The target is a DUF1311 domain-containing protein from Burkholderiales.

Target sequence: MRHLFGFCAAIAILAVSRPAHALDCGALTKDDEILACVGDQLADADRELNATYVKLRANTSKESLELLTKAQRLWMSLRDADCEVEAGNYRGGSAYNSIYVACQRDKTRQRTLELKHFSQWPRR

Starting minibinder: MIDLVQLFNAMLKAGMSKEEIIETLDAIEKAQAKKLKDFKEAIKESGSDDDDSDDAIELAEYFYENFLSQMGSARKLLENYKFK

This is the structural model for those sequences.
Amino acid sequence: MRHLFGFCAAIAILAVSRPAHALDCGALTKDDEILACVGDQLADADRELNATYVKLRANTSKESLELLTKAQRLWMSLRDADCEVEAGNYRGGSAYNSIYVACQRDKTRQRTLELKHFSQWPRR
Amino acid sequence: MIDLVQLFNAMLKAGMSKEEIIETLDAIEKAQAKKLKDFKEAIKESGSDDDDSDDAIELAEYFYENFLSQMGSARKLLENYKFK
Repeated sequence: MRHLFGFCAAIAILAVSRPAHALDCGALTKDDEILACVGDQLADADRELNATYVKLRANTSKESLELLTKAQRLWMSLRDADCEVEAGNYRGGSAYNSIYVACQRDKTRQRTLELKHFSQWPRR
Repeated sequence: MIDLVQLFNAMLKAGMSKEEIIETLDAIEKAQAKKLKDFKEAIKESGSDDDDSDDAIELAEYFYENFLSQMGSARKLLENYKFK
């Protein structure tokens, strides 16, 4: 029996109906509007990363899947820790949440590019 | 996947207290852990031990770890939010 892990798909449908045209969350001035904007962009980045990762796994040799899995888990931990560092000077302030989420968005977008670079190497 | 940042914002807009938000996040986390456990048990009850079953379990574990990362982010935002 094959299942898509349904909690990911169901939540994405409910949570991310917003248009993806807002390239400059930095044009906003209110903290909650900025947070909502970067939150939407993070959700889109997560969706793109997850789709990229699933495709890469399908095109990765059995011998390399353990290495890919380890790399992705380590990257996730590093992203979270780095974003705590980046936002750390703003802890307790009104900008902390937006800075933390924007950091998560940027690192998630960068990881998608790195995984797409991996997929350019044909299987051997 | 759950977009926990947007859920956090929605709960604030609905006027939920910090304690109510924490209870909601805890319930979601518990439900997701149960879903992963049930999925892995269903795979093992099917009797399959091939590469496809191992890959499905590993991918489900990755998505759960990604969910835990998002939950940690939501809890950090909550700890930093200044309630009126």

The structures and binding effects described here came from a prediction model, so they are presumably sensible estimates, but none was measured.

## Candidate 1: L77A

Leu77, on the binder's third helix, lay against the target's Asn97 and Val101 and made a backbone hydrogen bond to Asn97. Substituting alanine brought a large predicted loss, and the model could no longer place the binder with confidence. Alanine can still make a backbone hydrogen bond, so the missing hydrophobic bulk was the likely cause. The starting design remained the incumbent.

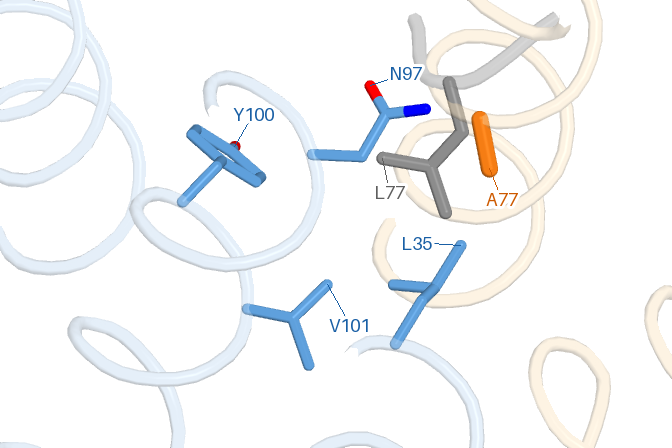
L77A beside target Asn97, Tyr100 and Val101, with the old side chain in gray, the new one in orange and the target's residues in blue. The close-ups each come from a single predicted structure, whose polar contacts are dashed; the text follows the consensus of the predictions, so the two can differ.

## Candidate 2: I43Q and F63M

The binder's Ile43, on the second helix, had no consistent contact with the target, while Phe63, on the third, rested on target Asn50 and Val54. Predicted binding was essentially unchanged, and neither substitution was kept. Gln43 stayed out of the interface, Met63 held Asn50 but not Val54, and binder Leu59 picked up target Arg57. A flexible hydrophobic side chain could apparently stand in for the ring.

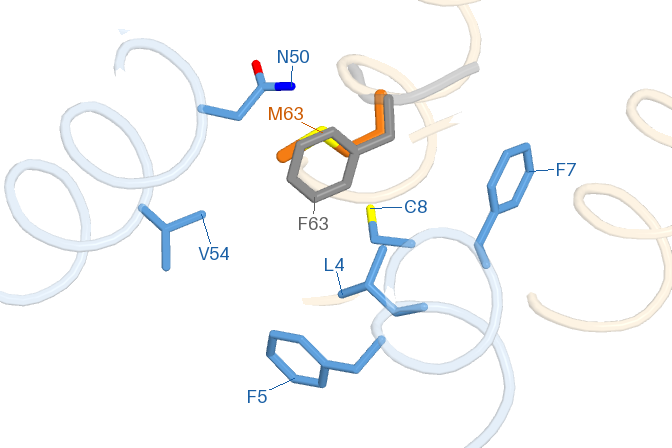
F63M, with target residues including Asn50 and Val54.

## Candidate 3: L4V

Leu4 sat on the binder's first helix and made no lasting contact with the target. With valine there, predicted binding was stronger, and this candidate became the incumbent. Val4 did not engage the target either, and binder Glu58 lost its hydrogen bond and packing with target Thr69. The contacts do not explain the gain.

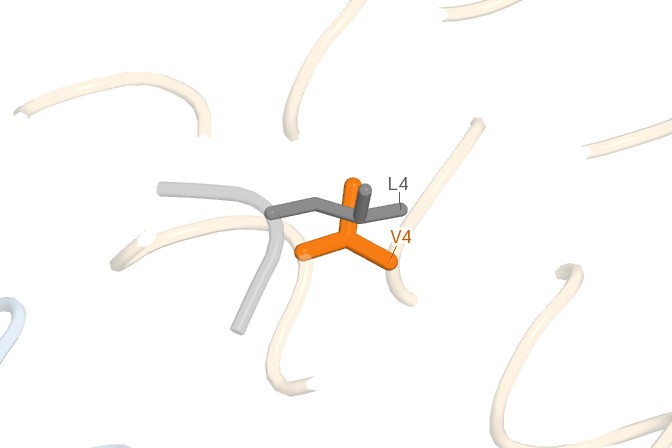
L4V, with no target residue near enough to be drawn.

## Candidate 4: L77A and K84H

Alanine again replaced the binder's Leu77, which touched target Asn97 and Val101, while histidine replaced its terminal Lys84, which had no regular partner. Predicted binding was far weaker than the incumbent's, and no reliable pose emerged. L77A had done the same alone, so there was no need to blame His84, though it evidently offered no rescue.

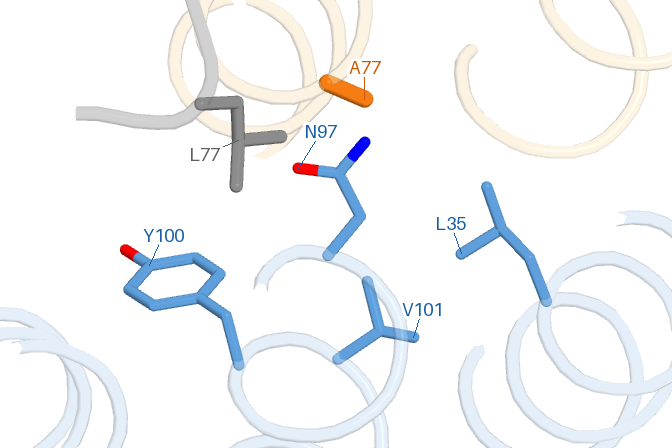
L77A with target Leu35, Asn97, Tyr100 and Val101.

## Candidate 5: Y62S

The binder's Tyr62, on the third helix, packed against target Tyr53, Gln72 and Met76 and hydrogen-bonded to Gln72. The substitution produced a large predicted loss. Ser62 only grazed Tyr53, binder Ser69 came away from Met76, and binder Asp55 switched its salt bridge from target Arg57 to Lys62. Serine offers a hydroxyl but none of tyrosine's reach or flat surface, which probably left this patch uncovered.

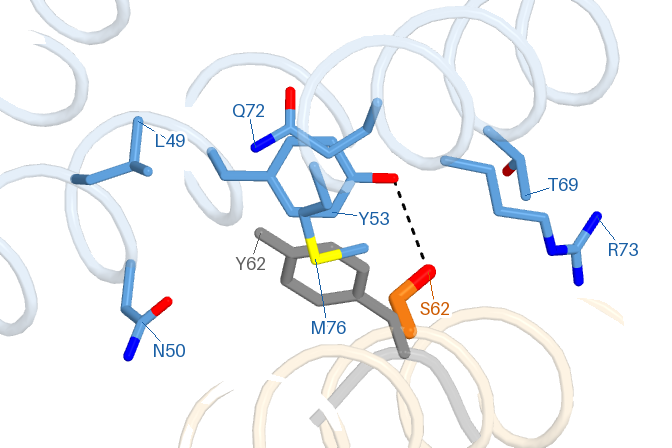
Y62S among target residues including Tyr53, Gln72 and Met76.

## Candidate 6: Y62N and S69E

Here asparagine replaced the binder's Tyr62, the ring against target Tyr53, Gln72 and Met76. Glutamate replaced Ser69, which touched target Met76 and hydrogen-bonded to Arg79 and Asp80. The pair made predicted binding much weaker and left the binder's placement uncertain. Losing the ring may have been enough, as with serine, though a new carboxylate near Asp80 could have added repulsion.

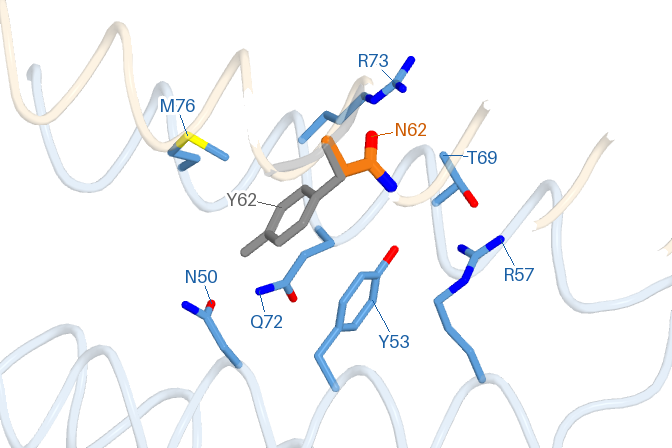
Y62N laid onto the incumbent's pose, near target Tyr53, Gln72 and Met76.

## Candidate 7: F63Y and L77T

This candidate added a hydroxyl to the binder's Phe63, which lay on target Asn50 and Val54, and put threonine in place of Leu77, over target Asn97 and Val101. A large predicted loss followed, with no dependable model of the complex. Threonine is shorter and more polar than leucine, so the alanine results made it the likelier culprit, but the effect of Tyr63 could not be separated out.

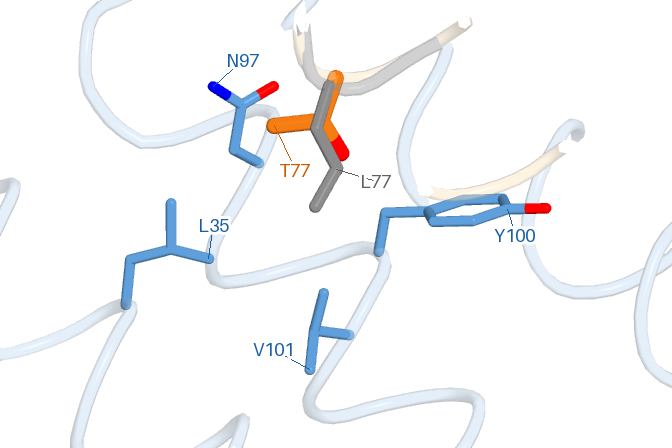
L77T near target Asn97, Tyr100 and Val101.

## Candidate 8: D55M

Asp55, on the binder's third helix, formed a salt bridge with target Arg57. Methionine weakened predicted binding and was dropped. It packed on target Leu65 instead, and binder Leu59 lost target Tyr53. Farther along, binder Ser73 gained a hydrogen bond to target Gln104, and binder Lys76 met target Tyr96. These additions apparently did not repay the lost charge pair and packing.

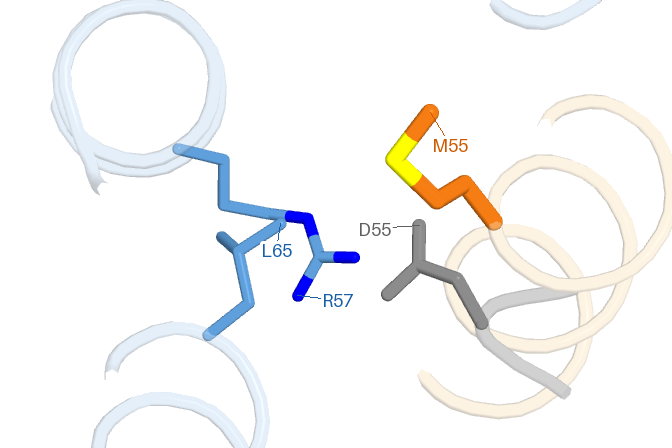
D55M with target Arg57 and Leu65.

## Candidate 9: E58Q

The binder's Glu58, about a turn from Asp55, also made a salt bridge with target Arg57. Swapping the acid for its amide left predicted binding about where it was, and the incumbent stayed. Gln58 hydrogen-bonded to the same arginine. A charge seemed dispensable here, perhaps because Asp55 already supplied one.

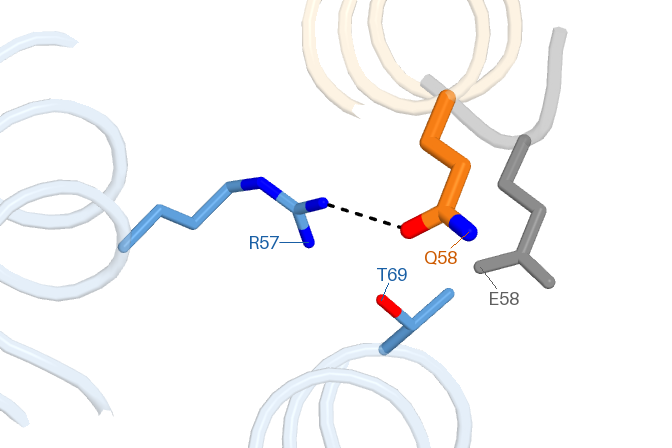
E58Q with target Arg57 and Thr69.

## Candidate 10: E58S and L77W

Serine replaced the binder's Glu58, a partner of target Arg57, and tryptophan replaced Leu77, which sat on target Asn97 and Val101. The result was a predicted loss. Ser58 merely brushed Arg57, Thr69 and Arg73, whereas Trp77 kept leucine's contacts and added target Tyr100. However, the binder's Val5, Ser69 and Lys76 lost their packing on target Val101, Met76 and Glu84, respectively. The large ring may have displaced its neighbors, although Ser58 could also have contributed.

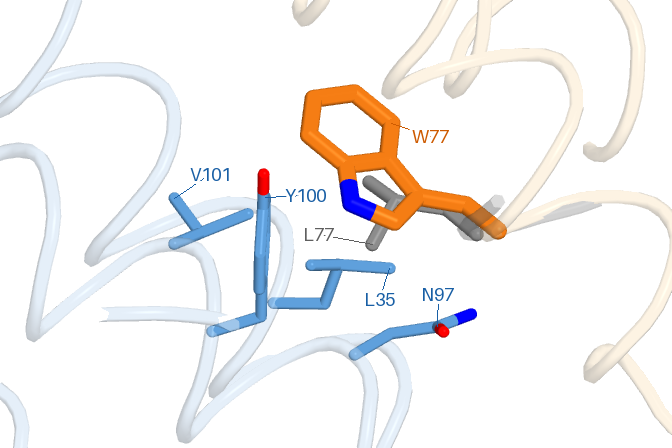
L77W beside target Leu35, Asn97, Tyr100 and Val101.

## Candidate 11: E65I and Q70E

On the binder's third helix, Glu65 packed against target Arg73 and formed a salt bridge with it, and Gln70 hydrogen-bonded to target Asp46. Predicted binding was weaker with the two replaced. Ile65 lay on Arg73 and Met76, while Glu70 put a negative charge close to Asp46. Binder Glu58 moved its salt bridge from Arg57 to Arg73, and binder Ser73 bonded to target Gln104. Repulsion between the acids was a plausible cause, as was the loss of Glu65's charge.

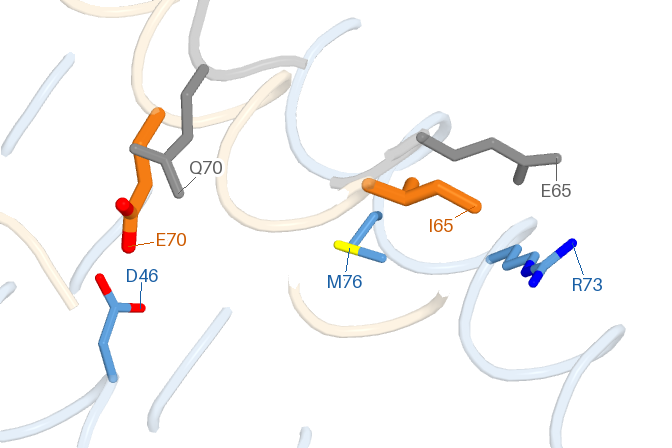
E65I and Q70E with target Asp46, Arg73 and Met76.

## Candidate 12: F63N and L77I

The binder's Phe63, against target Asn50 and Val54, became asparagine, and Leu77, against target Asn97 and Val101, became isoleucine. This combination gave a predicted loss. Ile77 preserved leucine's contacts, but Asn63 hardly reached Asn50. Binder Asn80 also lost its hydrogen bonds to the backbone of target Gly92 and Gly93, while binder Lys76 gained target Tyr96. Reduced hydrophobic cover at position 63 was a reasonable suspect, though isoleucine's different branching might have disturbed nearby Asn80.

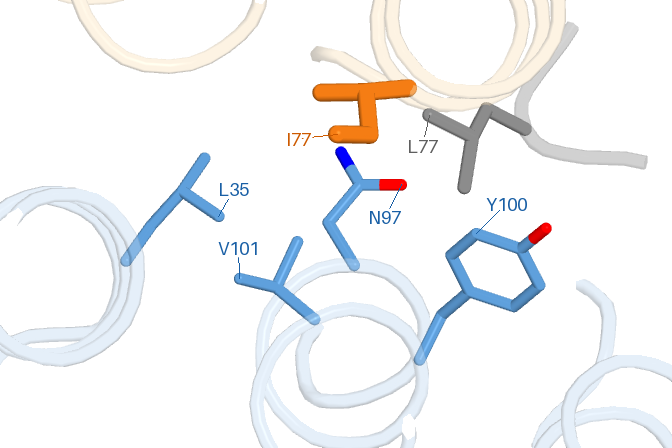
L77I next to target Asn97, Tyr100 and Val101.

## Candidate 13: Q6T and L77T

Gln6, on the binder's first helix, hydrogen-bonded to target Asp40 and touched Ala43, while Leu77 covered target Asn97 and Val101. With threonine at both positions, predicted binding was far weaker and the model found no convincing pose. Every candidate with alanine or threonine at 77 had behaved this way, which suggested a need for hydrophobic bulk and revealed little about Thr6.

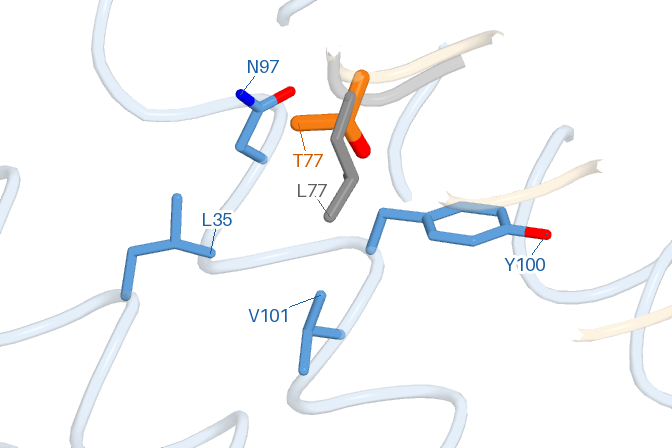
L77T laid onto the incumbent's pose, with target Leu35, Asn97, Tyr100 and Val101.

## Candidate 14: L59Y

The binder's Leu59 nestled against target Tyr53 and Val54. Tyrosine in its place led to weaker predicted binding. The ring kept Val54 but lay on Arg57 instead of Tyr53, and the binder's pose shifted. It was probably too long and rigid for the space that leucine had filled.

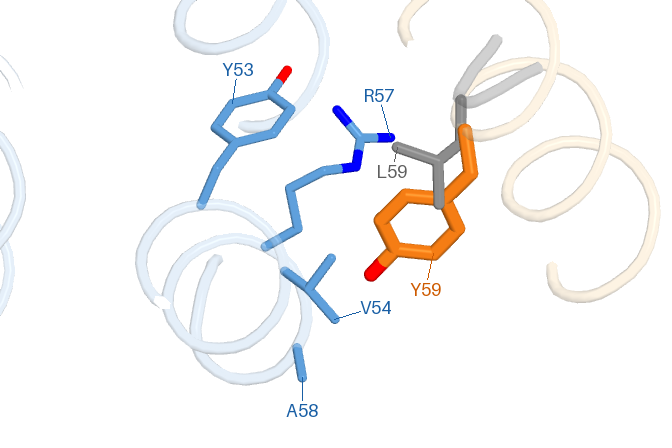
L59Y with target Tyr53, Val54, Arg57 and Ala58.

## Candidate 15: N9V and E61Y

In the incumbent, first-helix Asn9 touched target Leu35 and hydrogen-bonded to its backbone, and third-helix Glu61 made a salt bridge with target Arg73. Together the substitutions gave a predicted gain and were carried forward alongside L4V. Val9 packed on both Leu35 and Ala36, whereas Tyr61 only skimmed Arg73. Binder Asp3 gained a salt bridge with target Arg47, and binder Glu58 lost its own with Arg57. Matching valine to a nonpolar patch was an attractive explanation, but neither substitution was tested alone.

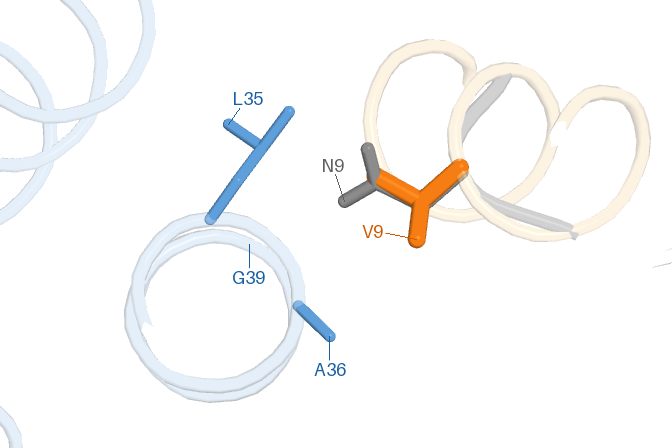
N9V with target Leu35, Ala36 and Gly39.

## Candidate 16: E58D and N66F

By now the binder's Glu58 was only loosely near target Arg57, Thr69 and Arg73, and Asn66 touched just target Met76. Predicted binding grew stronger with aspartate and phenylalanine, and this candidate took over as incumbent. Asp58 stayed marginal, but Phe66 packed against target Asp46, Leu49, Asn50, Met76 and Arg79. Binder Tyr62 also gained packing and a hydrogen bond with Asn50. The ring most likely filled a hollow that asparagine had left open, although no candidate isolated it from E58D.

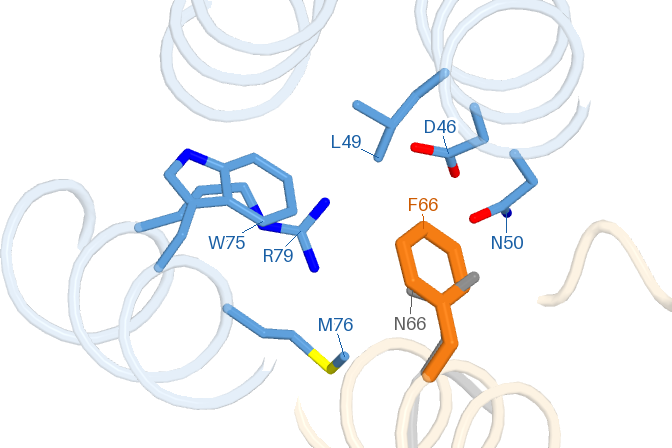
N66F among target Asp46, Leu49, Asn50, Trp75, Met76 and Arg79.

## Candidate 17: E65D and K76R

Both substitutions conserved charge. The binder's Glu65 packed and paired with target Arg73, while Lys76 lay on target Glu84 and Tyr100 and formed a salt bridge with Glu84. There was no appreciable change in predicted binding, so the incumbent stood. Asp65 kept the salt bridge without the packing. Arg76 kept lysine's contacts and added packing on Tyr96 and a hydrogen bond to Tyr100. Preserving the charge pairs may have mattered more than side-chain length.

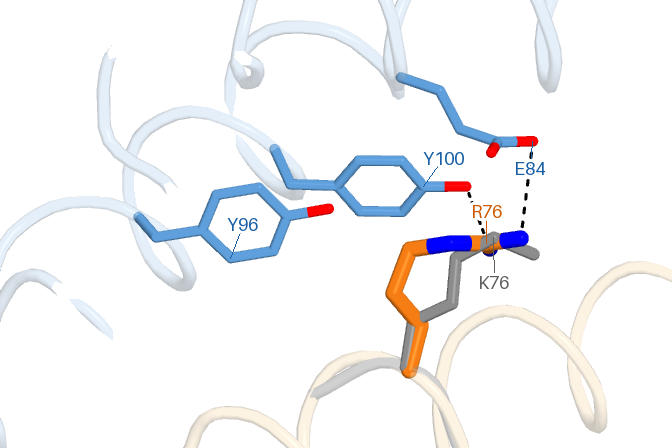
K76R with target Glu84, Tyr96 and Tyr100.

## The resulting design

Candidate 16 was the best overall, carrying L4V, N9V, E58D, E61Y and N66F. Its predicted binding was far stronger than the starting design's, and its interface was modelled with confidence.

Final sequence: MIDVVQLFVAMLKAGMSKEEIIETLDAIEKAQAKKLKDFKEAIKESGSDDDDSDDAIDLAYYFYEFFLSQMGSARKLLENYKFK

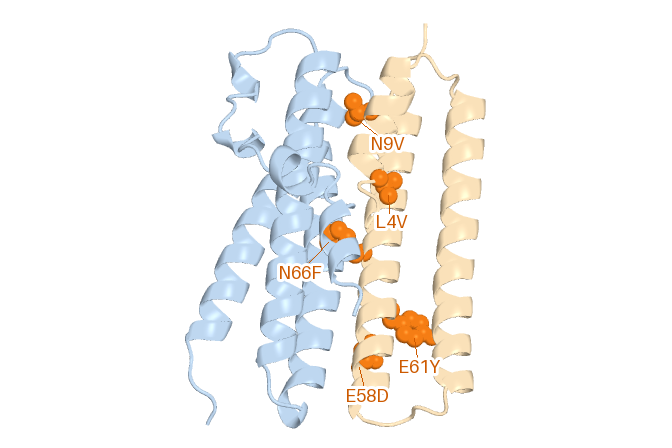
The whole final complex, with the target in pale blue, the binder in pale orange and the side chains that differ from the start as orange spheres.

## What the target wanted

The predictions favored a binder whose third helix carried most of the interface. The clearest needs were tyrosine at binder position 62, against target Tyr53, Gln72 and Met76, and leucine at 77, over target Asn97, Tyr100 and Val101. Small or polar replacements at either accompanied large predicted losses. Isoleucine and tryptophan at 77 preserved a pose but appeared only in candidates with weaker predicted binding.

On evidence from paired substitutions, the predictions also favored phenylalanine at binder position 66, between target Leu49 and Met76, valine at 9, on target Leu35 and Ala36, and phenylalanine or methionine at 63. Position 59 suited leucine better than tyrosine.

Around these, the favored pattern was complementary charge: an acid at binder position 55 for target Arg57, an acid at 65 for Arg73, and a base at 76 for Glu84. Position 58 was more forgiving. The predictions argued for keeping neutral hydrogen-bonding residues at binder positions 69 and 70 and avoiding acids there, close to target Asp80 and Asp46, although neither acid was tried alone.